# Substitutions in a minibinder against a nuclear transport factor 2 family protein

The starting design was a helical minibinder of 93 residues that rested its third, fourth and fifth helices against a nuclear transport factor 2 family protein from a Thermoleophilia bacterium. All structures and binding changes described here were computed, not measured.

Target sequence: MTTMVMDTTQTPTDAITRHVVGQVINAIAARDWDSLELTVAADMVYWRPGTSDRVDGATGYVAQWRRFVEETSELSYRPHTVMVQGDTAMVEATAEGRWKDGSRLNYSLVTVMRVAGGRLVEEREYIVPRTQA

Starting design: GRIDFAKEDNEVFKRLARKGARGRRITPEEKAELARIFERYAGKMTADQKRMARKVLAKAGNPNKFKNALMAFLFTSVADPEVVVEEIEVVNQ

Modelled complex:
Amino acid sequence: MTTMVMDTTQTPTDAITRHVVGQVINAIAARDWDSLELTVAADMVYWRPGTSDRVDGATGYVAQWRRFVEETSELSYRPHTVMVQGDTAMVEATAEGRWKDGSRLNYSLVTVMRVAGGRLVEEREYIVPRTQA
Amino acid sequence: GRIDFAKEDNEVFKRLARKGARGRRITPEEKAELARIFERYAGKMTADQKRMARKVLAKAGNPNKFKNALMAFLFTSVADPEVVVEEIEVVNQ
């Protein structure tokens, strides 16, 4: 049943989008996989433009971040710029640390996130390896 | 569907979310109060919303996890989530 007059779902405002994005970042930082799963849509999509890397669905998305965190021995994620307009956020950040094999993890990241229905529905991640000074 | 919770129930959500965000534990009395609210509206909840509500209560002993679960529930479930967000800080590391 479609009821445009009775539709209580509203498009996200900047504040809602910002808060949902913050919840995603915080859940990963806290390794709170249950909270991450609650914050993303069941049919969400994660992908890395310019590659064939794509993950469909909340289960795969959460598993991807769980594995990433488990494969590092040190990880620092620092957002520098957060820009939000409507249902979309862009986060510029640095990720630094070490993989468990001892090699360096050092990336500049731009992540574009779209929010709908109070949950993350899409994440596009642009990853640029950085040289260490 | 979003649920139009009574004003006083929304105030409980805000207070407890803020308490969790400040690192303070939810008391057994506050957990029971929240459970009564969820039960009162259970007939309007989807299965997914009920699952979220159960996870919120299960995390009452950990302030950060409680706050995260409660906020996730609110963003999907409250008729006017902007009112809830105005009292909670956004985007943190």
């Amino acid at each position: 049943m479609t009821t445009m007059v009775m539709d209580t779902t509203q498009t996200p405002t900047d504040a809602i989008t910002r808060h949902v994005v913050g919840q995603v970042i915080n859940a990963i930082a806290a390794r709170d996989w249950d909270s991450l799963e609650l914050t993303v849509a069941a049919d969400m999509v994660y992908w890395r433009p310019g590659t064939s890397d794509r993950v469909d669905g909340a289960t795969g998305y959460v598993a991807q971040w769980r594995r990433f965190v488990e494969e590092t021995s040190e990880l620092s994620y620092r957002p520098h710029t957060v820009m939000v307009q409507g249902d979309t956020a862009m986060v510029e950040a640095t990720a630094e640390g070490r993989w468990k094999d001892g090699s360096r993890l050092n990336y500049s990241l731009v992540t574009v996130m779209r929010v709908a229905g109070g949950r993350l529905v899409e994440e596009r991640e642009y990853i640029v390896p950085r040289t260490q000074a | 569907g979003r649920i139009d919770f009574a004003k006083e129930d929304n105030e409980v959500f805000k207070r407890l979310a803020r308490k969790g965000a400040r690192g303070r534990r939810i008391t057994p009395e506050e957990k029971a109060e929240l459970a009564r609210i969820f039960e009162r509206y259970a007939g309007k909840m989807t299965a997914d919303q009920k699952r979220m509500a159960r996870k919120v209560l299960a995390k009452a002993g950990n302030p950060n996890k409680f706050k995260n679960a409660l906020m996730a529930f609110l963003f999907t479930s409250v008729a006017d989530p902007e009112v809830v967000v105005e009292e909670i800080e956004v985007v943190n590391q």

Binder helix 3 supplied the salt bridges: Asp48 to target Arg119, Arg51 to target Glu37, and Lys55 and Lys59 to target Asp34. On helix 4, Ala72 lay against target Leu38, and Phe75 covered target His19, Val20 and Gly118. Helix 5 ran alongside target Thr13, Ala15, Ile16 and His19.

## Round 1: Val91Glu

Consider Val91Glu, which neither raised nor lowered the predicted affinity appreciably. On binder helix 5, the valine had grazed target Val82, and the glutamate only grazed target Asn26, suggesting a peripheral position. The starting design remained the running best.

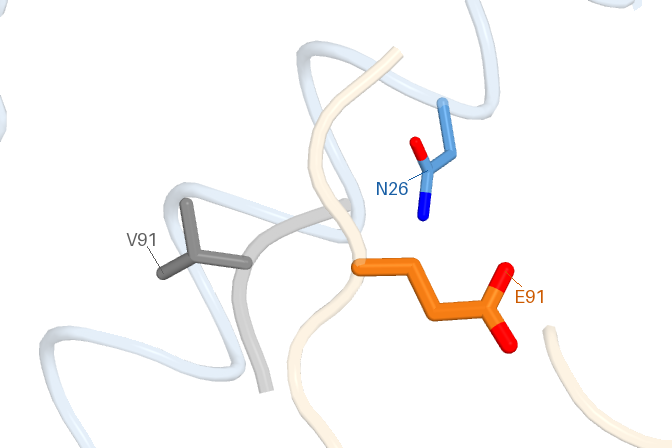
Val91Glu near target Asn26, with the old binder laid onto the new pose, the old side chain gray, the new one orange and the target residue blue. Throughout, dashed lines are the polar contacts of just the one model drawn; the text follows the consensus of the predictions, so the two can differ.

## Round 2: Asn68Gln + Met71Phe + Glu82Lys

Asn68Gln + Met71Phe + Glu82Lys appeared highly detrimental to predicted binding and was discarded. Binder Asn68 had made a backbone hydrogen bond to target Gln23, Met71 had brushed target His19 and Gln23, and Glu82 had hydrogen-bonded to target Thr13. The variant could not be placed reliably, so its contacts offered no explanation.

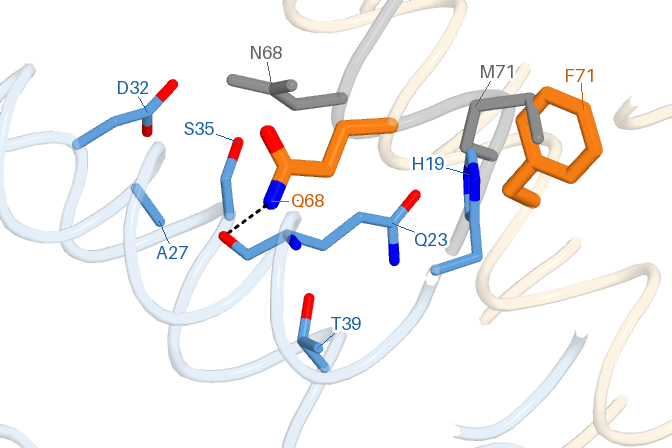
Asn68Gln and Met71Phe with target His19, Gln23, Ala27, Asp32, Ser35 and Thr39.

## Round 3: Ala69Met + Ala72Ser + Phe75Ser

With Ala69Met + Ala72Ser + Phe75Ser, affinity was predicted to increase, and the variant became the running best. On helix 4, Ser72 exchanged alanine's contact with target Leu38 for hydrogen bonds to target His19 and Gln23. Ser75 gave up the broad packing of phenylalanine, while Met69, like the alanine before it, only skimmed target Ser35. The pose shifted, and binder Arg51 gained a salt bridge to target Asp34 as Lys59 lost one. The hydrogen bonds may have outweighed the lost packing, but no substitution was tested alone.

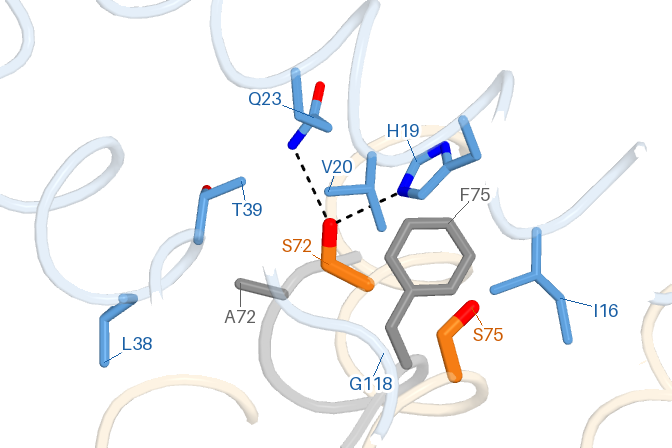
Phe75Ser and Ala72Ser with target Ile16, His19, Val20, Gln23, Leu38, Thr39 and Gly118.

## Round 4: Ala17Leu

Our calculations indicated that Ala17Leu strongly favored complex formation, and it was carried forward. Neither residue at this helix 1 position made steady contact with the target, yet the pose shifted again. Binder Met52 gained packing against target Arg119, and Lys55 a salt bridge to target Glu37, while Arg51 left target Asp34 and Leu38. The larger leucine may have acted indirectly, by adjusting how the binder's helices fitted together.

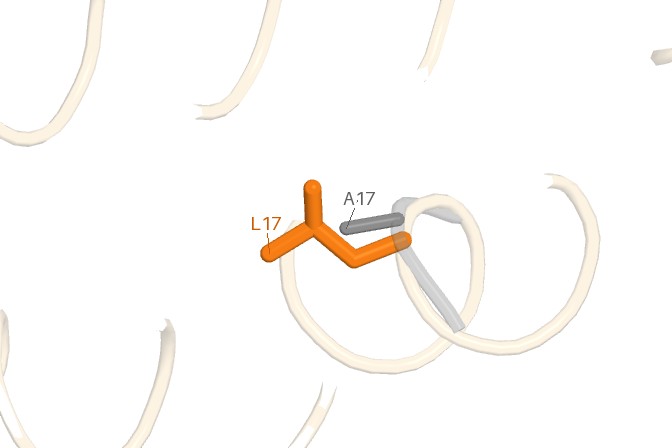
Ala17Leu, with the old binder laid onto the new pose and no target residue near enough to draw.

## Round 5: Ser75Leu

Ser75Leu yielded a binder predicted to grip the target less firmly than the running best, and it was set aside. Binder Ser75 had by now formed a hydrogen bond to the backbone of target Gly118. Leucine replaced this with nonpolar contact against target Ile16 and Gly118, apparently a poor trade in this background.

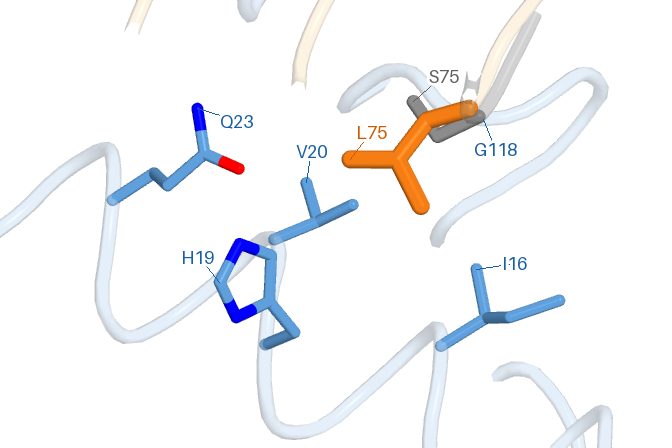
Ser75Leu with target Ile16, His19, Val20, Gln23 and Gly118.

## Round 6: Met52Phe

The Met52Phe substitution severely compromised predicted affinity and was rejected. From helix 3, methionine had reached both target Leu38 and Arg119, whereas phenylalanine kept only the former. The bridge from binder Lys55 to target Glu37 also disappeared. A rigid ring probably fitted this space less well than a flexible chain.

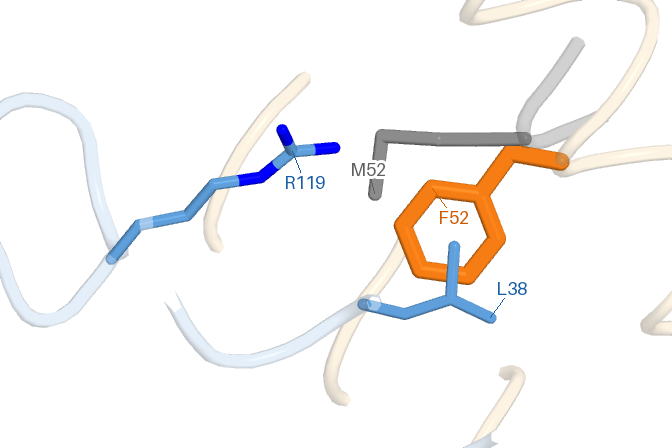
Met52Phe with target Leu38 and Arg119.

## Round 7: Thr76Gln

Consider next Thr76Gln, which lowered predicted affinity relative to the running best and was not kept. On helix 4, threonine had rested against target Arg119. Glutamine retained that contact, touched target Gly118 and hydrogen-bonded to the backbone of target Leu38. However, binder Met52 lost its contact with target Arg119, so the longer side chain may have disturbed its neighbor.

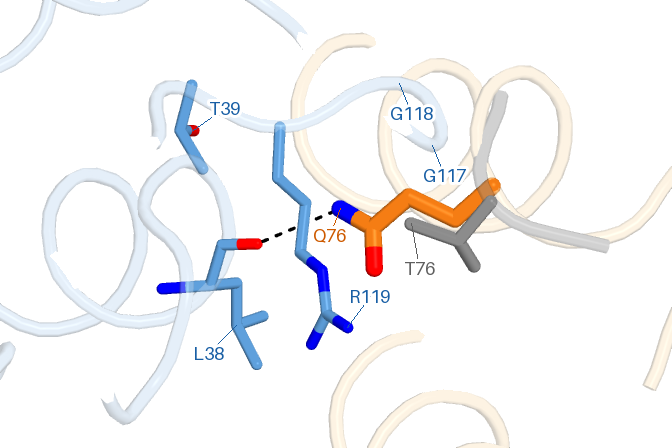
Thr76Gln with target Leu38, Thr39, Gly117, Gly118 and Arg119.

## Round 8: Thr76Ile

Thr76Ile appeared detrimental to modelled binding, so threonine stayed. Isoleucine lay against target Gly118 and Arg119, and the pose shifted. Binder Arg2 gained a hydrogen bond to the backbone of target Gly117, but the Met52 and Lys55 contacts acquired in round 4 were lost. Since polar and nonpolar replacements both fared worse, their greater size was a plausible cause.

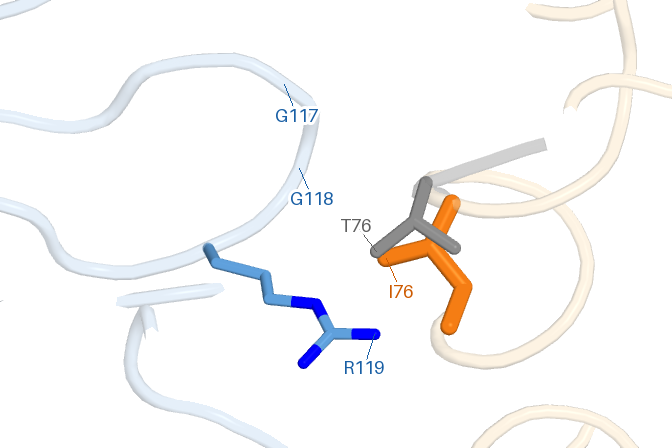
Thr76Ile with target Gly117, Gly118 and Arg119.

## Round 9: Glu39Lys + Ser75Leu

With Glu39Lys + Ser75Leu, affinity was expected to decrease, and the running best stood. Binder position 39, on helix 2, had no stable target contact with either charge. Leu75 again forfeited the hydrogen bond to target Gly118, this time settling against target Ile16 and His19. Helix 5 contacts rearranged, including a new hydrogen bond from Asn92 to target His19, evidently without making up the loss.

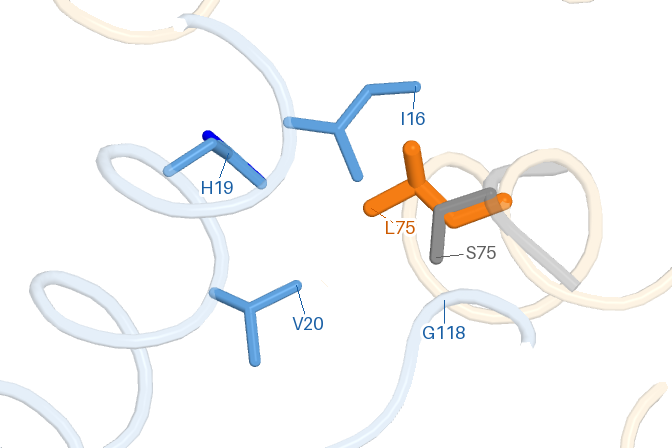
Ser75Leu with target Ile16, His19, Val20 and Gly118.

## Round 10: Ala79Ser

Our calculations indicated that Ala79Ser was essentially neutral toward complex formation, and it was not adopted. Neither residue in this binder loop engaged the target consistently, so the added hydroxyl presumably had little to contribute.

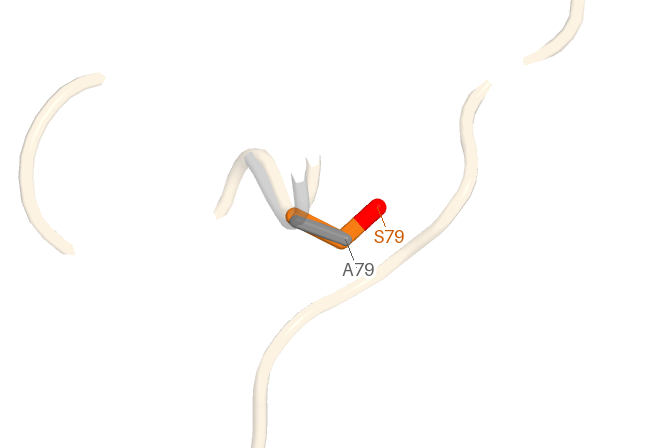
Ala79Ser, with no target residue near enough to draw.

## Round 11: Ala47Pro + Val84Ala

Ala47Pro + Val84Ala yielded a binder predicted to hold the target far less firmly, and the pair was dropped. Shortening Val84 on helix 5 reduced its packing against target Ile16 to a light touch. Binder position 47 had no steady target contact before or after, but proline, which lacks a backbone amide hydrogen, could have distorted helix 3. This round could not separate the two effects.

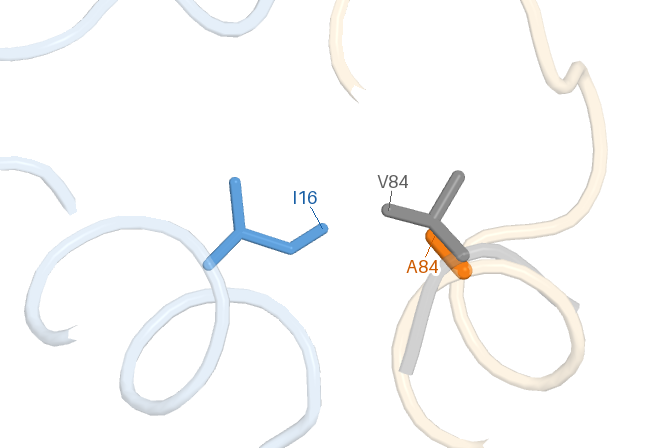
Val84Ala with target Ile16.

## Round 12: Ser75Leu + Val84Ala

The Ser75Leu + Val84Ala pair boosted predicted affinity and gave the new running best. Leu75 traded serine's hydrogen bond for packing against target Ile16 and Gly118, while Ala84 largely withdrew from that same isoleucine. Only Val84Ala distinguished this variant from that of round 5, so it helped when Leu75 was present. The smaller residue may have made room for leucine around target Ile16. The result also cast suspicion on the proline in round 11.

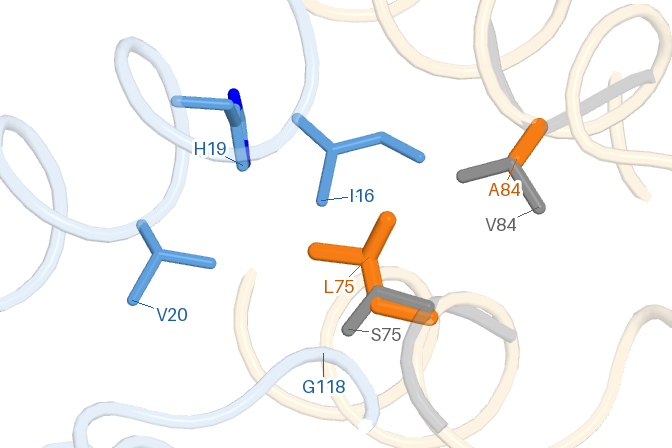
Ser75Leu and Val84Ala with target Ile16, His19, Val20 and Gly118.

## Round 13: Glu82Asn

Consider Glu82Asn, which left predicted affinity about level with the running best and was not retained. Binder Glu82, once hydrogen-bonded to target Thr13, now only brushed target Pro12. Asparagine did the same, suggesting that the charge mattered little in this pose.

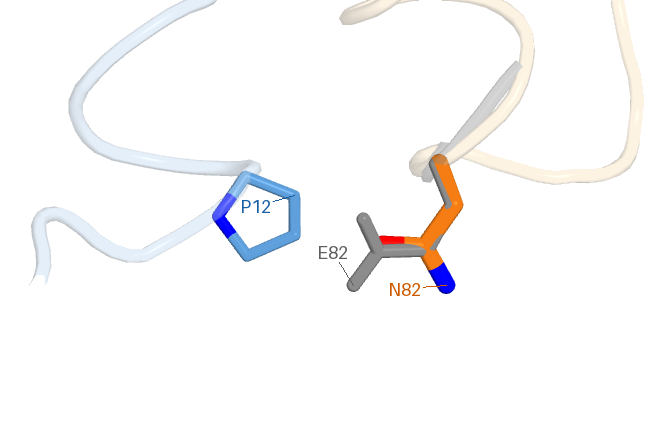
Glu82Asn with target Pro12.

## Round 14: Arg51Ile + Asn68Asp

Arg51Ile + Asn68Asp appeared very damaging to predicted binding and was discarded. Isoleucine could not preserve arginine's salt bridge to target Glu37, and Asp68 lay against target His19 instead of hydrogen-bonding to target Gln23. Binder Met52, Lys55 and Lys65 also lost contacts. Removing polar anchors from both helices 3 and 4 probably explained the decline, although the share of each was unknown.

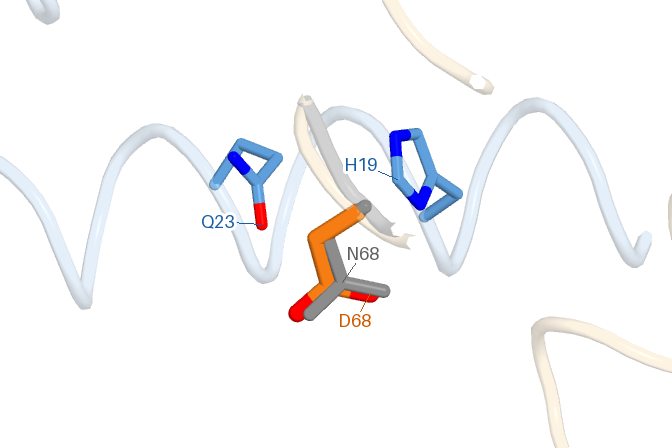
Asn68Asp with target His19 and Gln23, the old binder laid onto the new pose.

## Round 15: Arg2Leu + Leu75Ile + Asn92Asp

With Arg2Leu + Leu75Ile + Asn92Asp, affinity was predicted to fall sharply, and none was kept. In the binder's opening loop, Leu2 lost arginine's faint contact with target Gly117 and Gly118. Ile75 kept leucine's partners, and Asp92 on helix 5 hydrogen-bonded to target His19, which asparagine had only grazed. Elsewhere, binder Met52 lost target Arg119 and Lys65 lost target Asp32, while other packing appeared. These mixed changes did not clearly explain so large a drop.

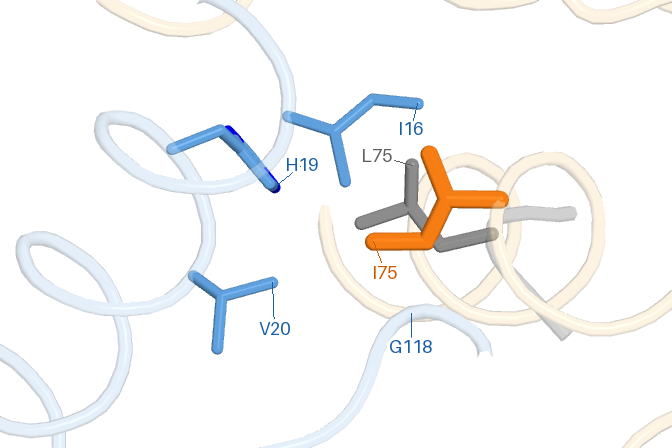
Leu75Ile with target Ile16, His19, Val20 and Gly118.

## Round 16: Lys65Glu + Asn68Asp + Met71Asp

Our calculations indicated that Lys65Glu + Asn68Asp + Met71Asp strongly disfavored complex formation, and the running best stood. The original helix 4 residues had engaged target Asp32, Gln23 and His19, respectively. No reliable pose emerged for the variant, but three new carboxylates could plausibly have been repelled by the acidic region around target Asp32.

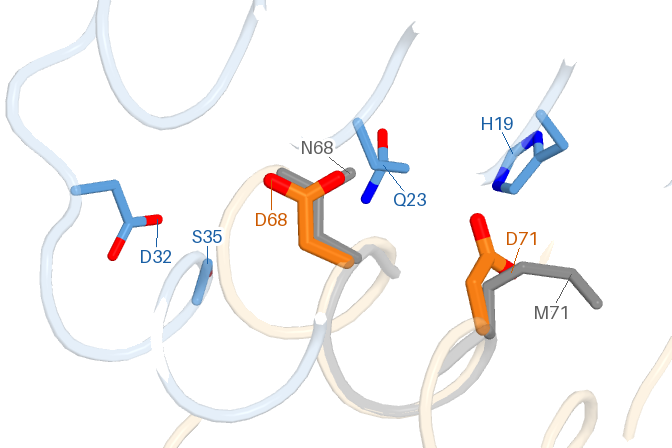
Asn68Asp and Met71Asp with target His19, Gln23, Asp32 and Ser35, the variant laid onto the earlier design's pose.

## The final design and what the predictions favored

The best design overall came from round 12 and carried Ala17Leu + Ala69Met + Ala72Ser + Phe75Leu + Val84Ala. Its interface was modelled with confidence, and its predicted binding was far better than at the start.

Final design: GRIDFAKEDNEVFKRLLRKGARGRRITPEEKAELARIFERYAGKMTADQKRMARKVLAKAGNPNKFKNMLMSFLLTSVADPEVAVEEIEVVNQ

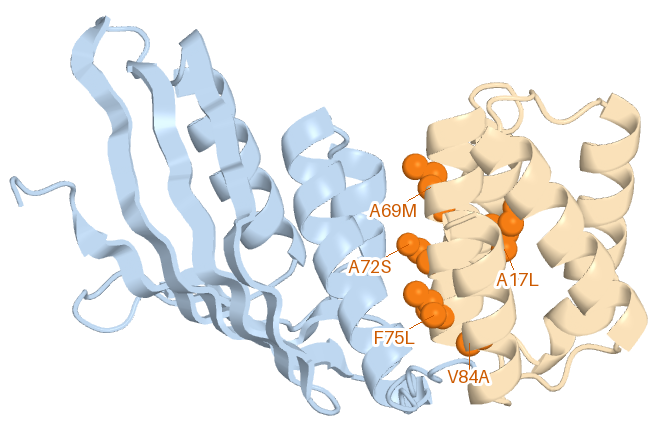
The final complex, with the target pale blue, the binder pale orange and side chains that differ from the start as orange spheres.

On binder helix 3, the predictions favored complementary charges around a flexible nonpolar residue: Asp48 facing target Arg119, Arg51 and Lys55 facing target Glu37, and Met52 spanning target Leu38 and Arg119. On helix 4, they favored Lys65 beside target Asp32, the neutral amide of Asn68 at target Gln23, Met71 on target His19, and a compact Thr76 against target Arg119. Binder Met69 and Ser72 added packing at target Leu38, while nonpolar Val85 and Ile88 covered the target helix from Pro12 to His19. Leucine was favored at binder position 17, away from the interface, and at position 75 when paired with a small Ala84.

The predictions argued against an aromatic ring at binder position 52 and larger residues at 76. Less certainly, because these changes came only in combinations, they also disfavored proline at 47, loss of the positive charge at 51, and acidic residues at 65, 68 and 71.